The target is a Paenibacillus larvae metalloendopeptidase related to anthrax toxin lethal factor, possibly just one domain of it. The site is a largely hydrophobic surface formed by helices and nearby loops, including the C-terminal tail. The binder is a 124-residue nanobody.

Target sequence: MKLYTLFHEFGHTVDHLLFDNISLEEEFSEIYEEEKDKITIEDYIKIDSEEFFAGIFGYLYSPYPQIREQIQREAPKTCEFIKNLVENYQPDESTEAA

Starting nanobody: QVQLVESGGGSVQAGGSLRLSCAASGSISSFKMVAWFRQAPGKGREGVAVIILGLTFYDAVKGRFTISQDNAKNTLYLQMNSLKPEDTAMYYCAASKPLRLGDGSGSPEEYDYWGQGTQVTVSS

Co-folded model of the target and the binder:
Amino acid sequence: MKLYTLFHEFGHTVDHLLFDNISLEEEFSEIYEEEKDKITIEDYIKIDSEEFFAGIFGYLYSPYPQIREQIQREAPKTCEFIKNLVENYQPDESTEAA
Amino acid sequence: QVQLVESGGGSVQAGGSLRLSCAASGSISSFKMVAWFRQAPGKGREGVAVIILGLTFYDAVKGRFTISQDNAKNTLYLQMNSLKPEDTAMYYCAASKPLRLGDGSGSPEEYDYWGQGTQVTVSS
Repeated sequence: MKLYTLFHEFGHTVDHLLFDNISLEEEFSEIYEEEKDKITIEDYIKIDSEEFFAGIFGYLYSPYPQIREQIQREAPKTCEFIKNLVENYQPDESTEAA
Repeated sequence: QVQLVESGGGSVQAGGSLRLSCAASGSISSFKMVAWFRQAPGKGREGVAVIILGLTFYDAVKGRFTISQDNAKNTLYLQMNSLKPEDTAMYYCAASKPLRLGDGSGSPEEYDYWGQGTQVTVSS
């Protein structure tokens, strides 16, 4: 589960830094309210839309196929929203090192 | 089919610098993950640095190496400073079109595209 915690925290970075806090926008908040009670994998990520975004992101891209399949079955609109963001994302012309 | 070709390797004295390049035959911006790996003689491949969705992560190099990406030139770079003999290895660039989250160092199994490598040799 330490590996999932890292993915979860990366999900916050994606939300906040790459997509300008998109988890707080009305469109995602409505999806969160619709789907928050449909998942069975973890209770903590239901507490607000930011945690829901980060948690689902981590499960959606985890290395475990059964987990990816489960989360897509349980929260399909959230997963599709996140997939569309990631699939359409293009980095800047160059990337600075940390 | 995208091809990755590394260049810029060579021999250098400890404390020196090298810049590796990885030219992609297609659009490098289409990859969600791009990385540098290295393999020392008798060892497995280990992740050195990765760019995931434009964010950089480093494993074994403690601020001495800098990964960067130039989408206009379809090129990934590794600037290596303060080189040490233990940095001697074959260096590979790798890429994945889909996002696949592995451990913090990146697992070679998460990458579908690989170059043939460029040798870096650091003498004391």

Numbering runs sequentially along each chain, with no antibody scheme. Every structure and binding verdict here comes from computation, not measurement.

At the start, the binder's CDR2 covers target F10, T13, L18 and Y89, and its CDR3 lies against target F7, F10, F57, Y61 and V86. Framework residues Q69 and N71 hydrogen-bond to the backbone of the target's tail. All swaps are in the binder, and each candidate is built from, and compared with, the best design so far.

## Candidate 1: G102I

G102I is predicted to impair binding. The CDR3 glycine only grazes target L3 and F7, and with isoleucine there the nanobody can no longer be placed reliably. A bulky hydrocarbon side chain may be awkward at this point in the loop, but the contacts do not settle it. The starting design stays.

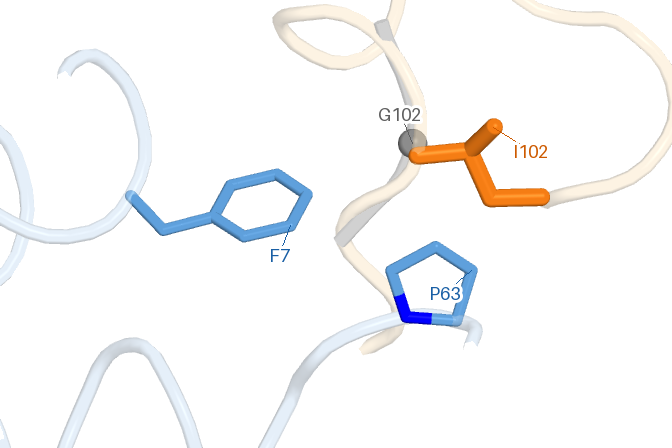
G102I near target F7 and P63, with the old side chain gray, the new one orange and target residues blue. Only one of the repeated predictions is pictured each time, with dashes for its possible hydrogen bonds; the text counts only contacts that most of the models share.

## Candidate 2: Y58W and L101F

With Y58W and L101F, predicted binding is about the same. Binder Y58 hardly reaches target A97, and tryptophan finds no consistent partner. In CDR3, F101 keeps the leucine's hydrophobic neighbours, target F7, F10, F57 and Y61, but loses the backbone hydrogen bond to Y61. The binder's own F57 picks up target L6. Gains and losses may cancel, and neither swap is kept.

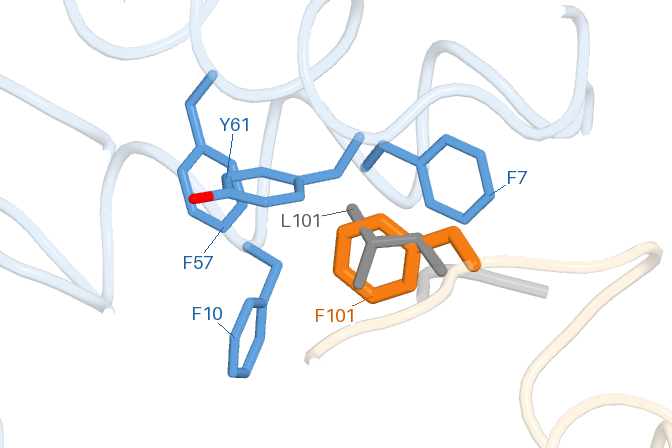
L101F with target F7, F10, F57 and Y61.

## Candidate 3: S29W, G54N and F57Y

The combination of S29W, G54N and F57Y comes out ahead in the prediction. In CDR1, tryptophan rests against target P91, which serine only brushed, and aromatic rings generally sit well on proline. In CDR2, N54 reaches target Y89 and P91, where glycine offered little. Binder Y57 keeps target F10 and adds L6. The pose shifts too, with binder L55 gaining target V14.

Broader coverage plausibly explains the gain, though no single swap can be credited. All three are carried forward.

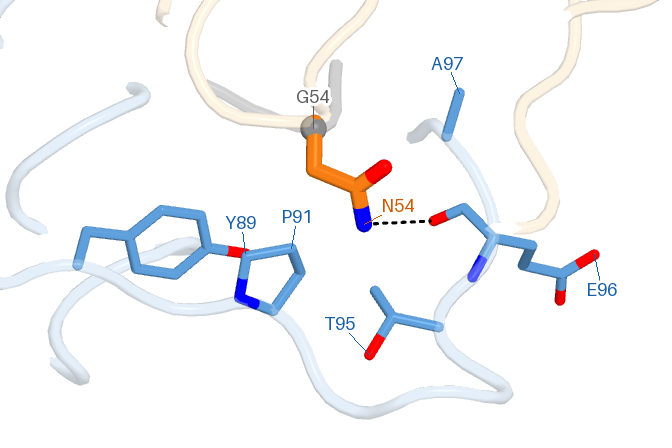
G54N with target Y89, P91, T95, E96 and A97.

## Candidate 4: N54Q

N54Q is predicted to bind much more tightly. Glutamine meets the same target residues as asparagine, Y89 and P91, so the visible changes lie elsewhere. Binder R100 now lies against target P63 and R68, despite sharing R68's positive charge. Binder L53 loses target Y89, and L99 loses target F57.

The extra methylene may let the amide sit more comfortably and the nanobody settle differently, but the contacts do not explain so large a gain. This becomes the best design so far.

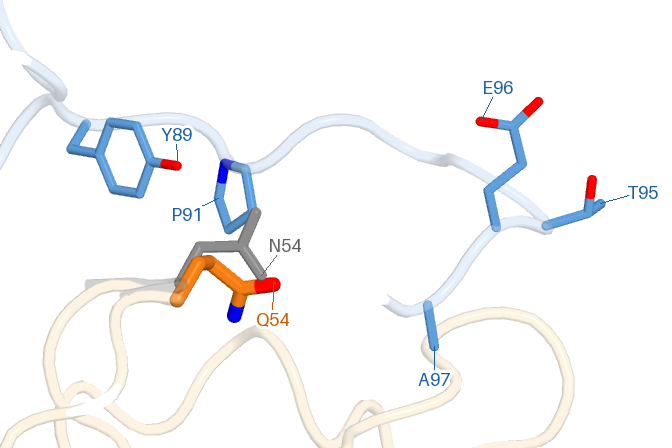
N54Q with target Y89, P91, T95, E96 and A97.

## Candidate 5: Q54W and L101Y

For Q54W with L101Y, the predicted effect is strongly negative. W54 still touches target Y89 and P91. Y101, however, gives up the leucine's contacts with target F7, F10, F57 and G58, along with the backbone hydrogen bond, and lies against Y61 and R68. Binder R100 loses P63 and R68, and new contacts from W29, K32 and I52 do not compensate.

A hydroxyl may be unwelcome in that hydrophobic cluster, although Q54W could share the blame. Both swaps are dropped.

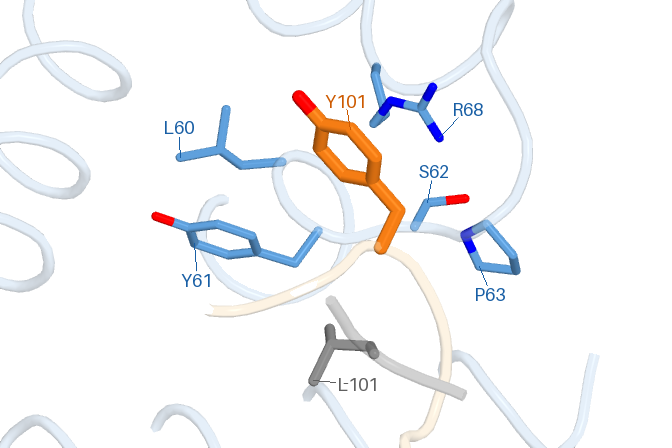
L101Y with target L60, Y61, S62, P63 and R68, the old binder overlaid on the new pose.

## Candidate 6: L55I, L99W and L101I

Predicted binding is much weaker with L55I, L99W and L101I. Beforehand, L55 covers target F10, T13 and V14, L99 touches Y61, and L101 sits in the aromatic cluster. Afterwards no dependable pose emerges. All three replacements are hydrophobic, so shape is the likelier problem: isoleucine branches closer to the backbone, and tryptophan is far larger. None is retained.

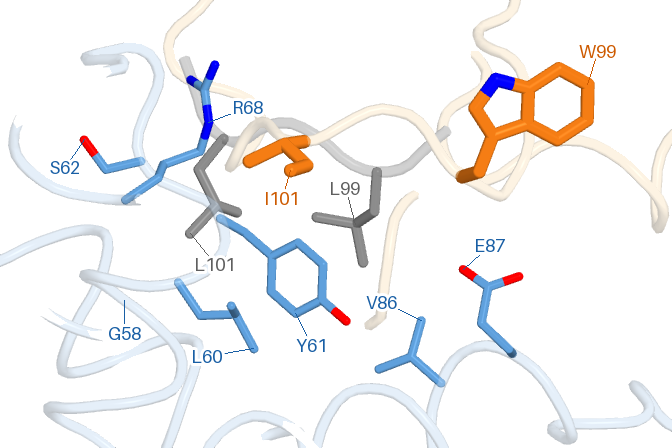
L101I and L99W near target G58, Y61, V86 and E87, overlaid on the earlier design's pose.

## Candidate 7: L101T, G102P and D103Y

L101T, G102P and D103Y together come out far behind in the prediction. T101 leaves the aromatic cluster for target S62 and P63, losing the backbone bond to Y61, and binder R100 loses its partners. P102 now presses on target F7 and Y103 on L3, F7 and P63, where the old residues made only glancing contact.

Those additions, and a few elsewhere, apparently cannot replace what the leucine provided. The best design so far is unchanged.

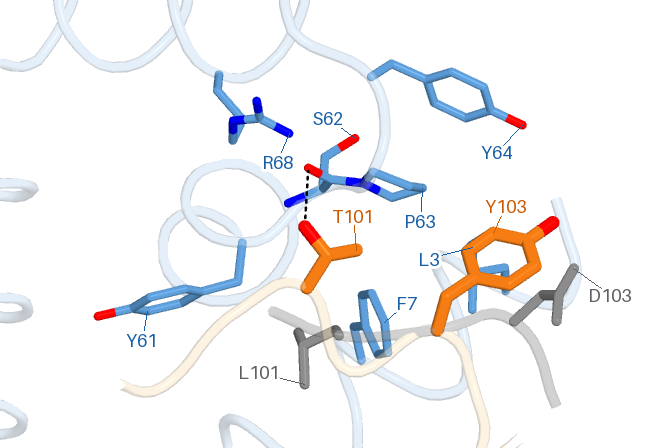
L101T and D103Y with target L3, F7, Y61, S62, P63 and R68.

## Candidate 8: T56P and G102T

T56P with G102T is predicted to improve binding. Both positions stay peripheral: P56 skims target F10, as threonine did, plus A98, while T102 adds a light touch on L3 to those on L6 and F7. The firmer gains are indirect, as binder L53 and L99 both come against target F57.

Adding a proline and removing a glycine could steady the two loops, though that is an inference and the swaps are not tested separately. Both are carried forward.

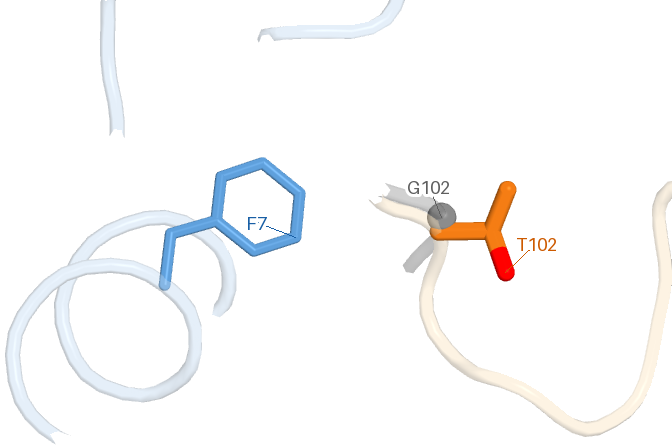
G102T beside target F7.

## Candidate 9: K32A

K32A is predicted to impair binding severely. The CDR1 lysine lies against target V86, and with alanine the complex has no well-defined arrangement. Lysine's long chain can serve as a hydrophobic surface while its charged tip stays in water, and alanine lacks both features. Even so, that contact alone hardly explains the size of the loss. K32 stays.

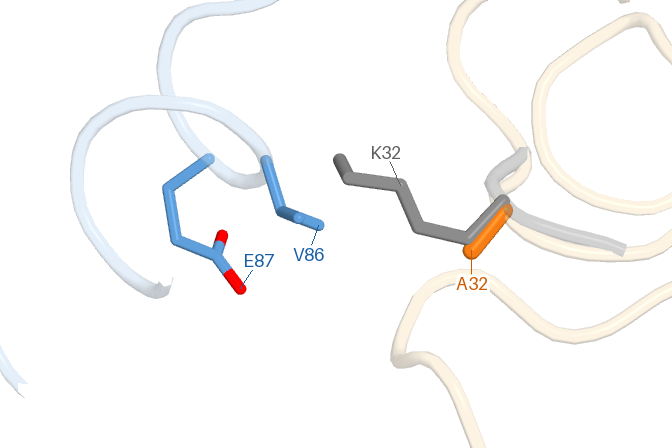
K32A near target V86 and E87, overlaid on the earlier design's pose.

## Candidate 10: K32L, I52Y and L99R

The variant with K32L, I52Y and L99R is predicted to bind far more weakly. The original residues touch target V86, F10, and the F57/Y61 pair, respectively, and the variant has no trustworthy placement. Arginine brings charge to an aromatic patch, tyrosine adds bulk beside F10, and leucine lacks lysine's reach and charge. Any of these could be responsible, and all are discarded.

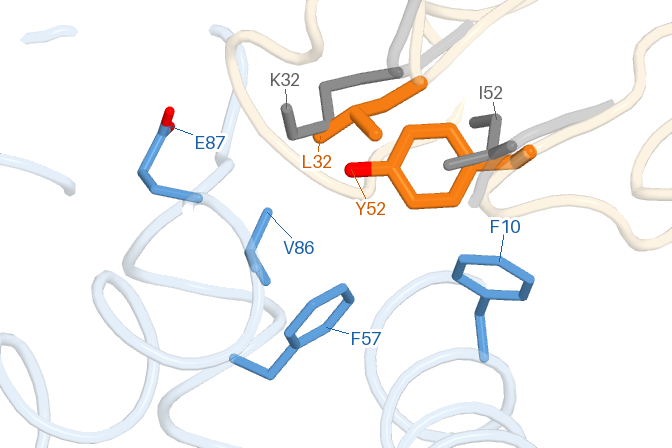
I52Y and K32L near target F10, F57, V86 and E87, overlaid on the earlier design's pose.

## Candidate 11: L99F

L99F comes out well behind in the prediction. Leucine touches target F57 and Y61, whereas phenylalanine keeps Y61 but trades F57 for V86. Binder L53 also loses target V14. The flat, larger ring seems to fit less well and disturb the packing nearby, so aromatic partners do not automatically call for an aromatic side chain. L99 is retained.

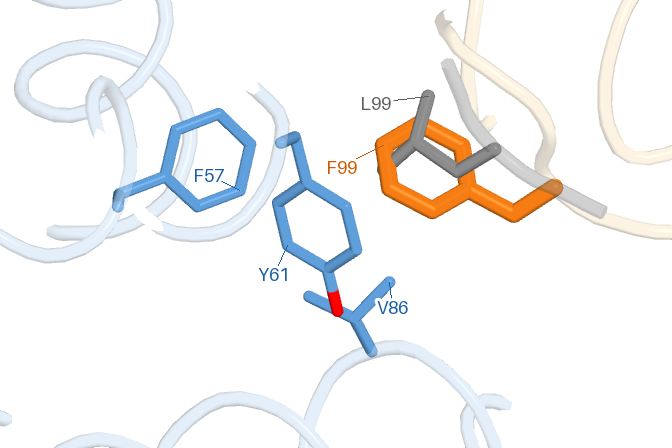
L99F with target F57, Y61 and V86.

## Candidate 12: L53N

The predicted effect of L53N is sharply negative. This CDR2 leucine nestles among target V14, L18, F57 and V86, and with asparagine the docking becomes uncertain. The two side chains are similar in outline, which suggests that the cost comes from putting a polar amide among hydrophobic neighbours. The swap is dropped.

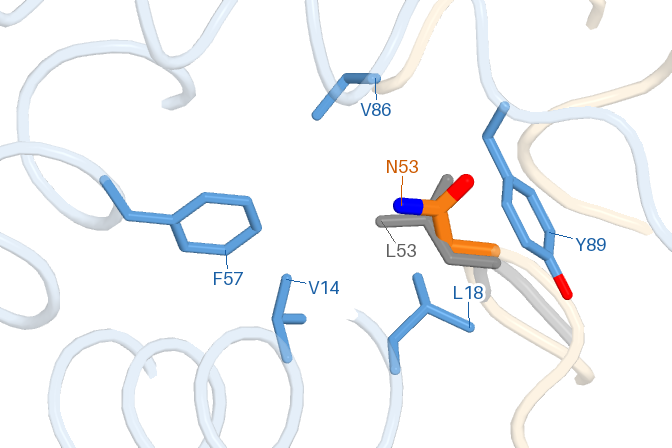
L53N near target V14, L18, F57, V86 and Y89, overlaid on the earlier design's pose.

## Candidate 13: L53V

With L53V, predicted binding is much weaker. Valine keeps the hydrophobic character, yet no reliable pose results. Being shorter and branched nearer the backbone, it probably cannot span target V14, L18, F57 and V86 as leucine does. The leucine stays.

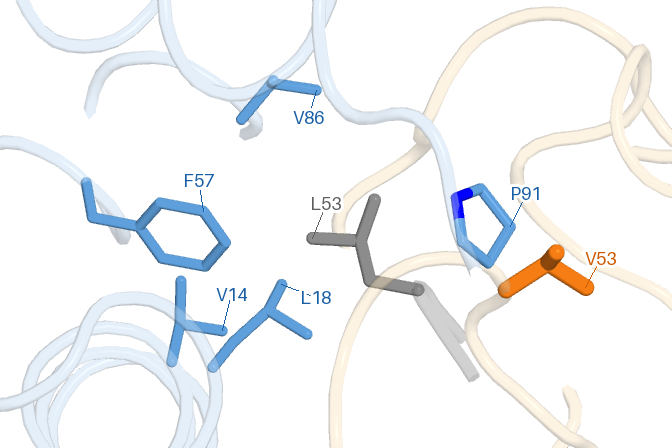
L53V near target V14, L18, F57, V86 and P91, overlaid on the earlier design's pose.

## Candidate 14: L53I, Y57W and L99V

L53I, Y57W and L99V are together predicted to impair binding greatly. Isoleucine changes the branching in the pocket by target V14 and L18, tryptophan enlarges the ring that lay on L6 and F10, and valine shortens the reach toward target F57 and Y61. The prediction finds no convincing binding mode, so the individual effects cannot be seen. None is adopted.

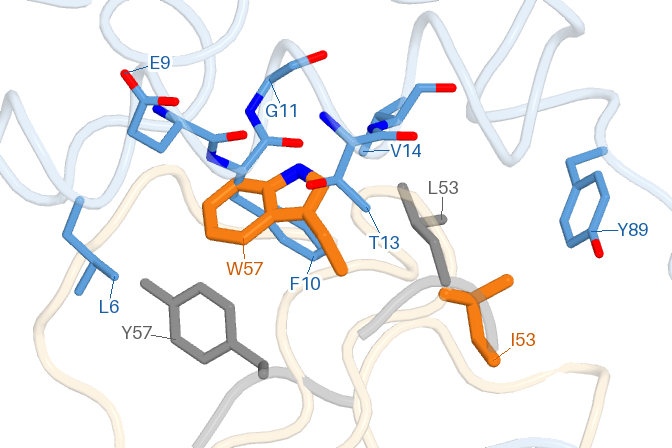
Y57W and L53I near target L6, F10, T13, V14 and Y89, overlaid on the earlier design's pose.

## Candidate 15: K32V, R100Y and L101Q

K32V, R100Y and L101Q leave the design far behind in the prediction. Tyrosine removes the like-charge pairing of binder R100 with target R68, which looks helpful on paper. But valine shortens the side chain facing target V86, and glutamine puts a polar group where L101 met the aromatic cluster. With no credible pose, any benefit from R100Y is hidden, and all three are set aside.

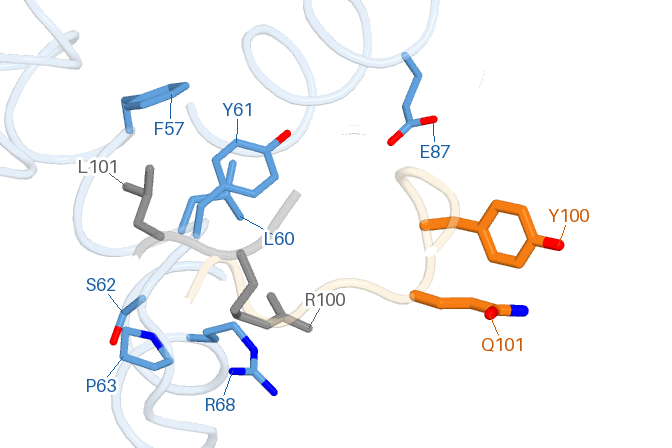
L101Q and R100Y near target F57, Y61, P63 and R68, overlaid on the earlier design's pose.

## Candidate 16: L55G

L55G is predicted to bind far more weakly. Leucine covers target F10, T13 and V14 along one helix face, and without it the nanobody has no settled position. Glycine removes that hydrophobic surface and may also loosen CDR2. L55 is kept.

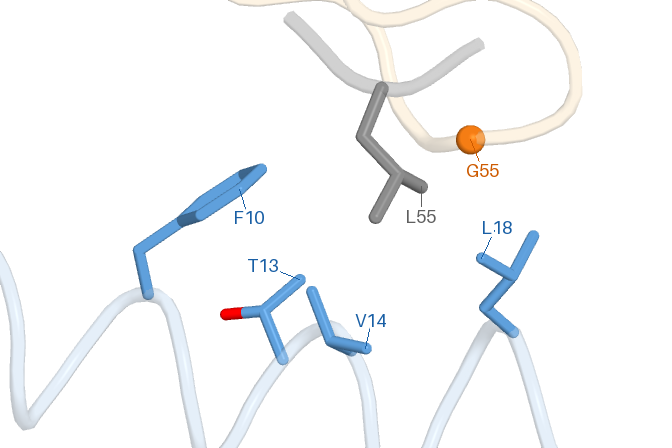
L55G near target F10, T13, V14 and L18, overlaid on the earlier design's pose.

## Candidate 17: L53S

For L53S, the predicted effect is heavily negative. Serine is both small and polar, so it would presumably leave the space between target V14, L18, F57 and V86 unfilled. As with asparagine and valine, the binding mode becomes unclear. The best design so far stands.

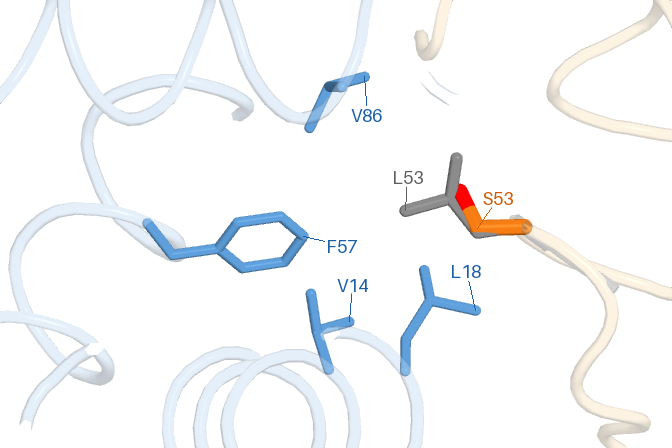
L53S near target V14, L18, F57 and V86, overlaid on the earlier design's pose.

## Candidate 18: L55W, L99W and L101W

Predicted binding is far weaker with L55W, L99W and L101W. The leucines cover target F10, T13, V14 and the aromatic cluster, while the tryptophan variant cannot be positioned with confidence. Three large indole rings probably overfill the site, though the culprit cannot be singled out. The swaps are discarded.

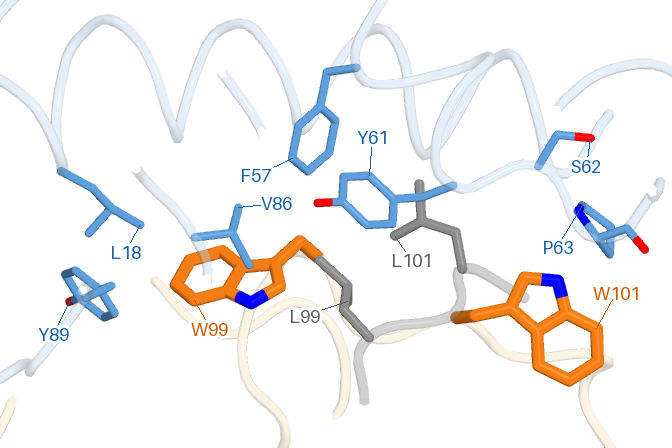
L101W and L99W with target L18, F57, Y61, P63, V86 and Y89.

## What this target wants

The overall best is candidate 8, which carries S29W, G54Q, T56P, F57Y and G102T. It has a confidently modelled interface and is predicted to bind much more tightly than the start.

Final nanobody: QVQLVESGGGSVQAGGSLRLSCAASGSIWSFKMVAWFRQAPGKGREGVAVIILQLPYYDAVKGRFTISQDNAKNTLYLQMNSLKPEDTAMYYCAASKPLRLTDGSGSPEEYDYWGQGTQVTVSS

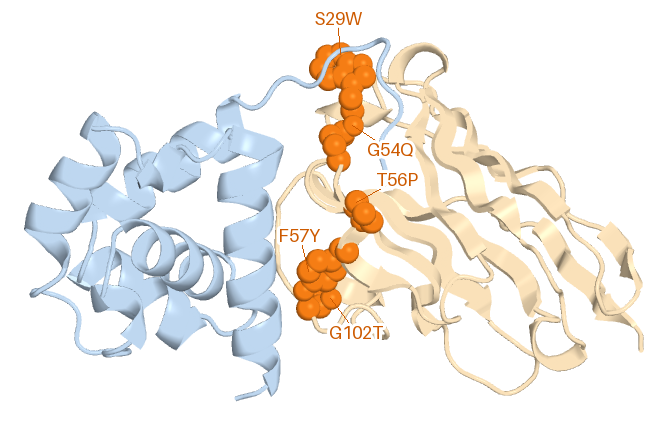
The whole final complex, with the target pale blue, the binder pale orange and side chains that differ from the start as orange spheres.

The predictions favor a core of binder leucines: L53 among target V14, L18, F57 and V86; L55 on F10, T13 and V14; L99 on F57 and Y61; and L101 against F7, F10, F57 and Y61, with a backbone hydrogen bond to Y61. Single swaps support the first three. Position 101 changes only in combinations, where just the phenylalanine variant holds level.

Around that core, they favor lysine at binder position 32 beside target V86, and glutamine over asparagine at 54, against target Y89 and P91. W29, P56, Y57 and T102 belong to favorable combinations, but their individual value is unknown. Binder I52 on target F10, and the hydrogen bonds from framework Q69, N71 and A72 to the tail's backbone, help complete the modelled interface.

The predicted gains come from around the leucines, with the leucines themselves left alone. Avoid polar or shorter side chains at 53, glycine at 55, a bulky ring at 99, alanine at 32 and isoleucine at 102, and do not assume that a larger hydrophobic residue will fit better.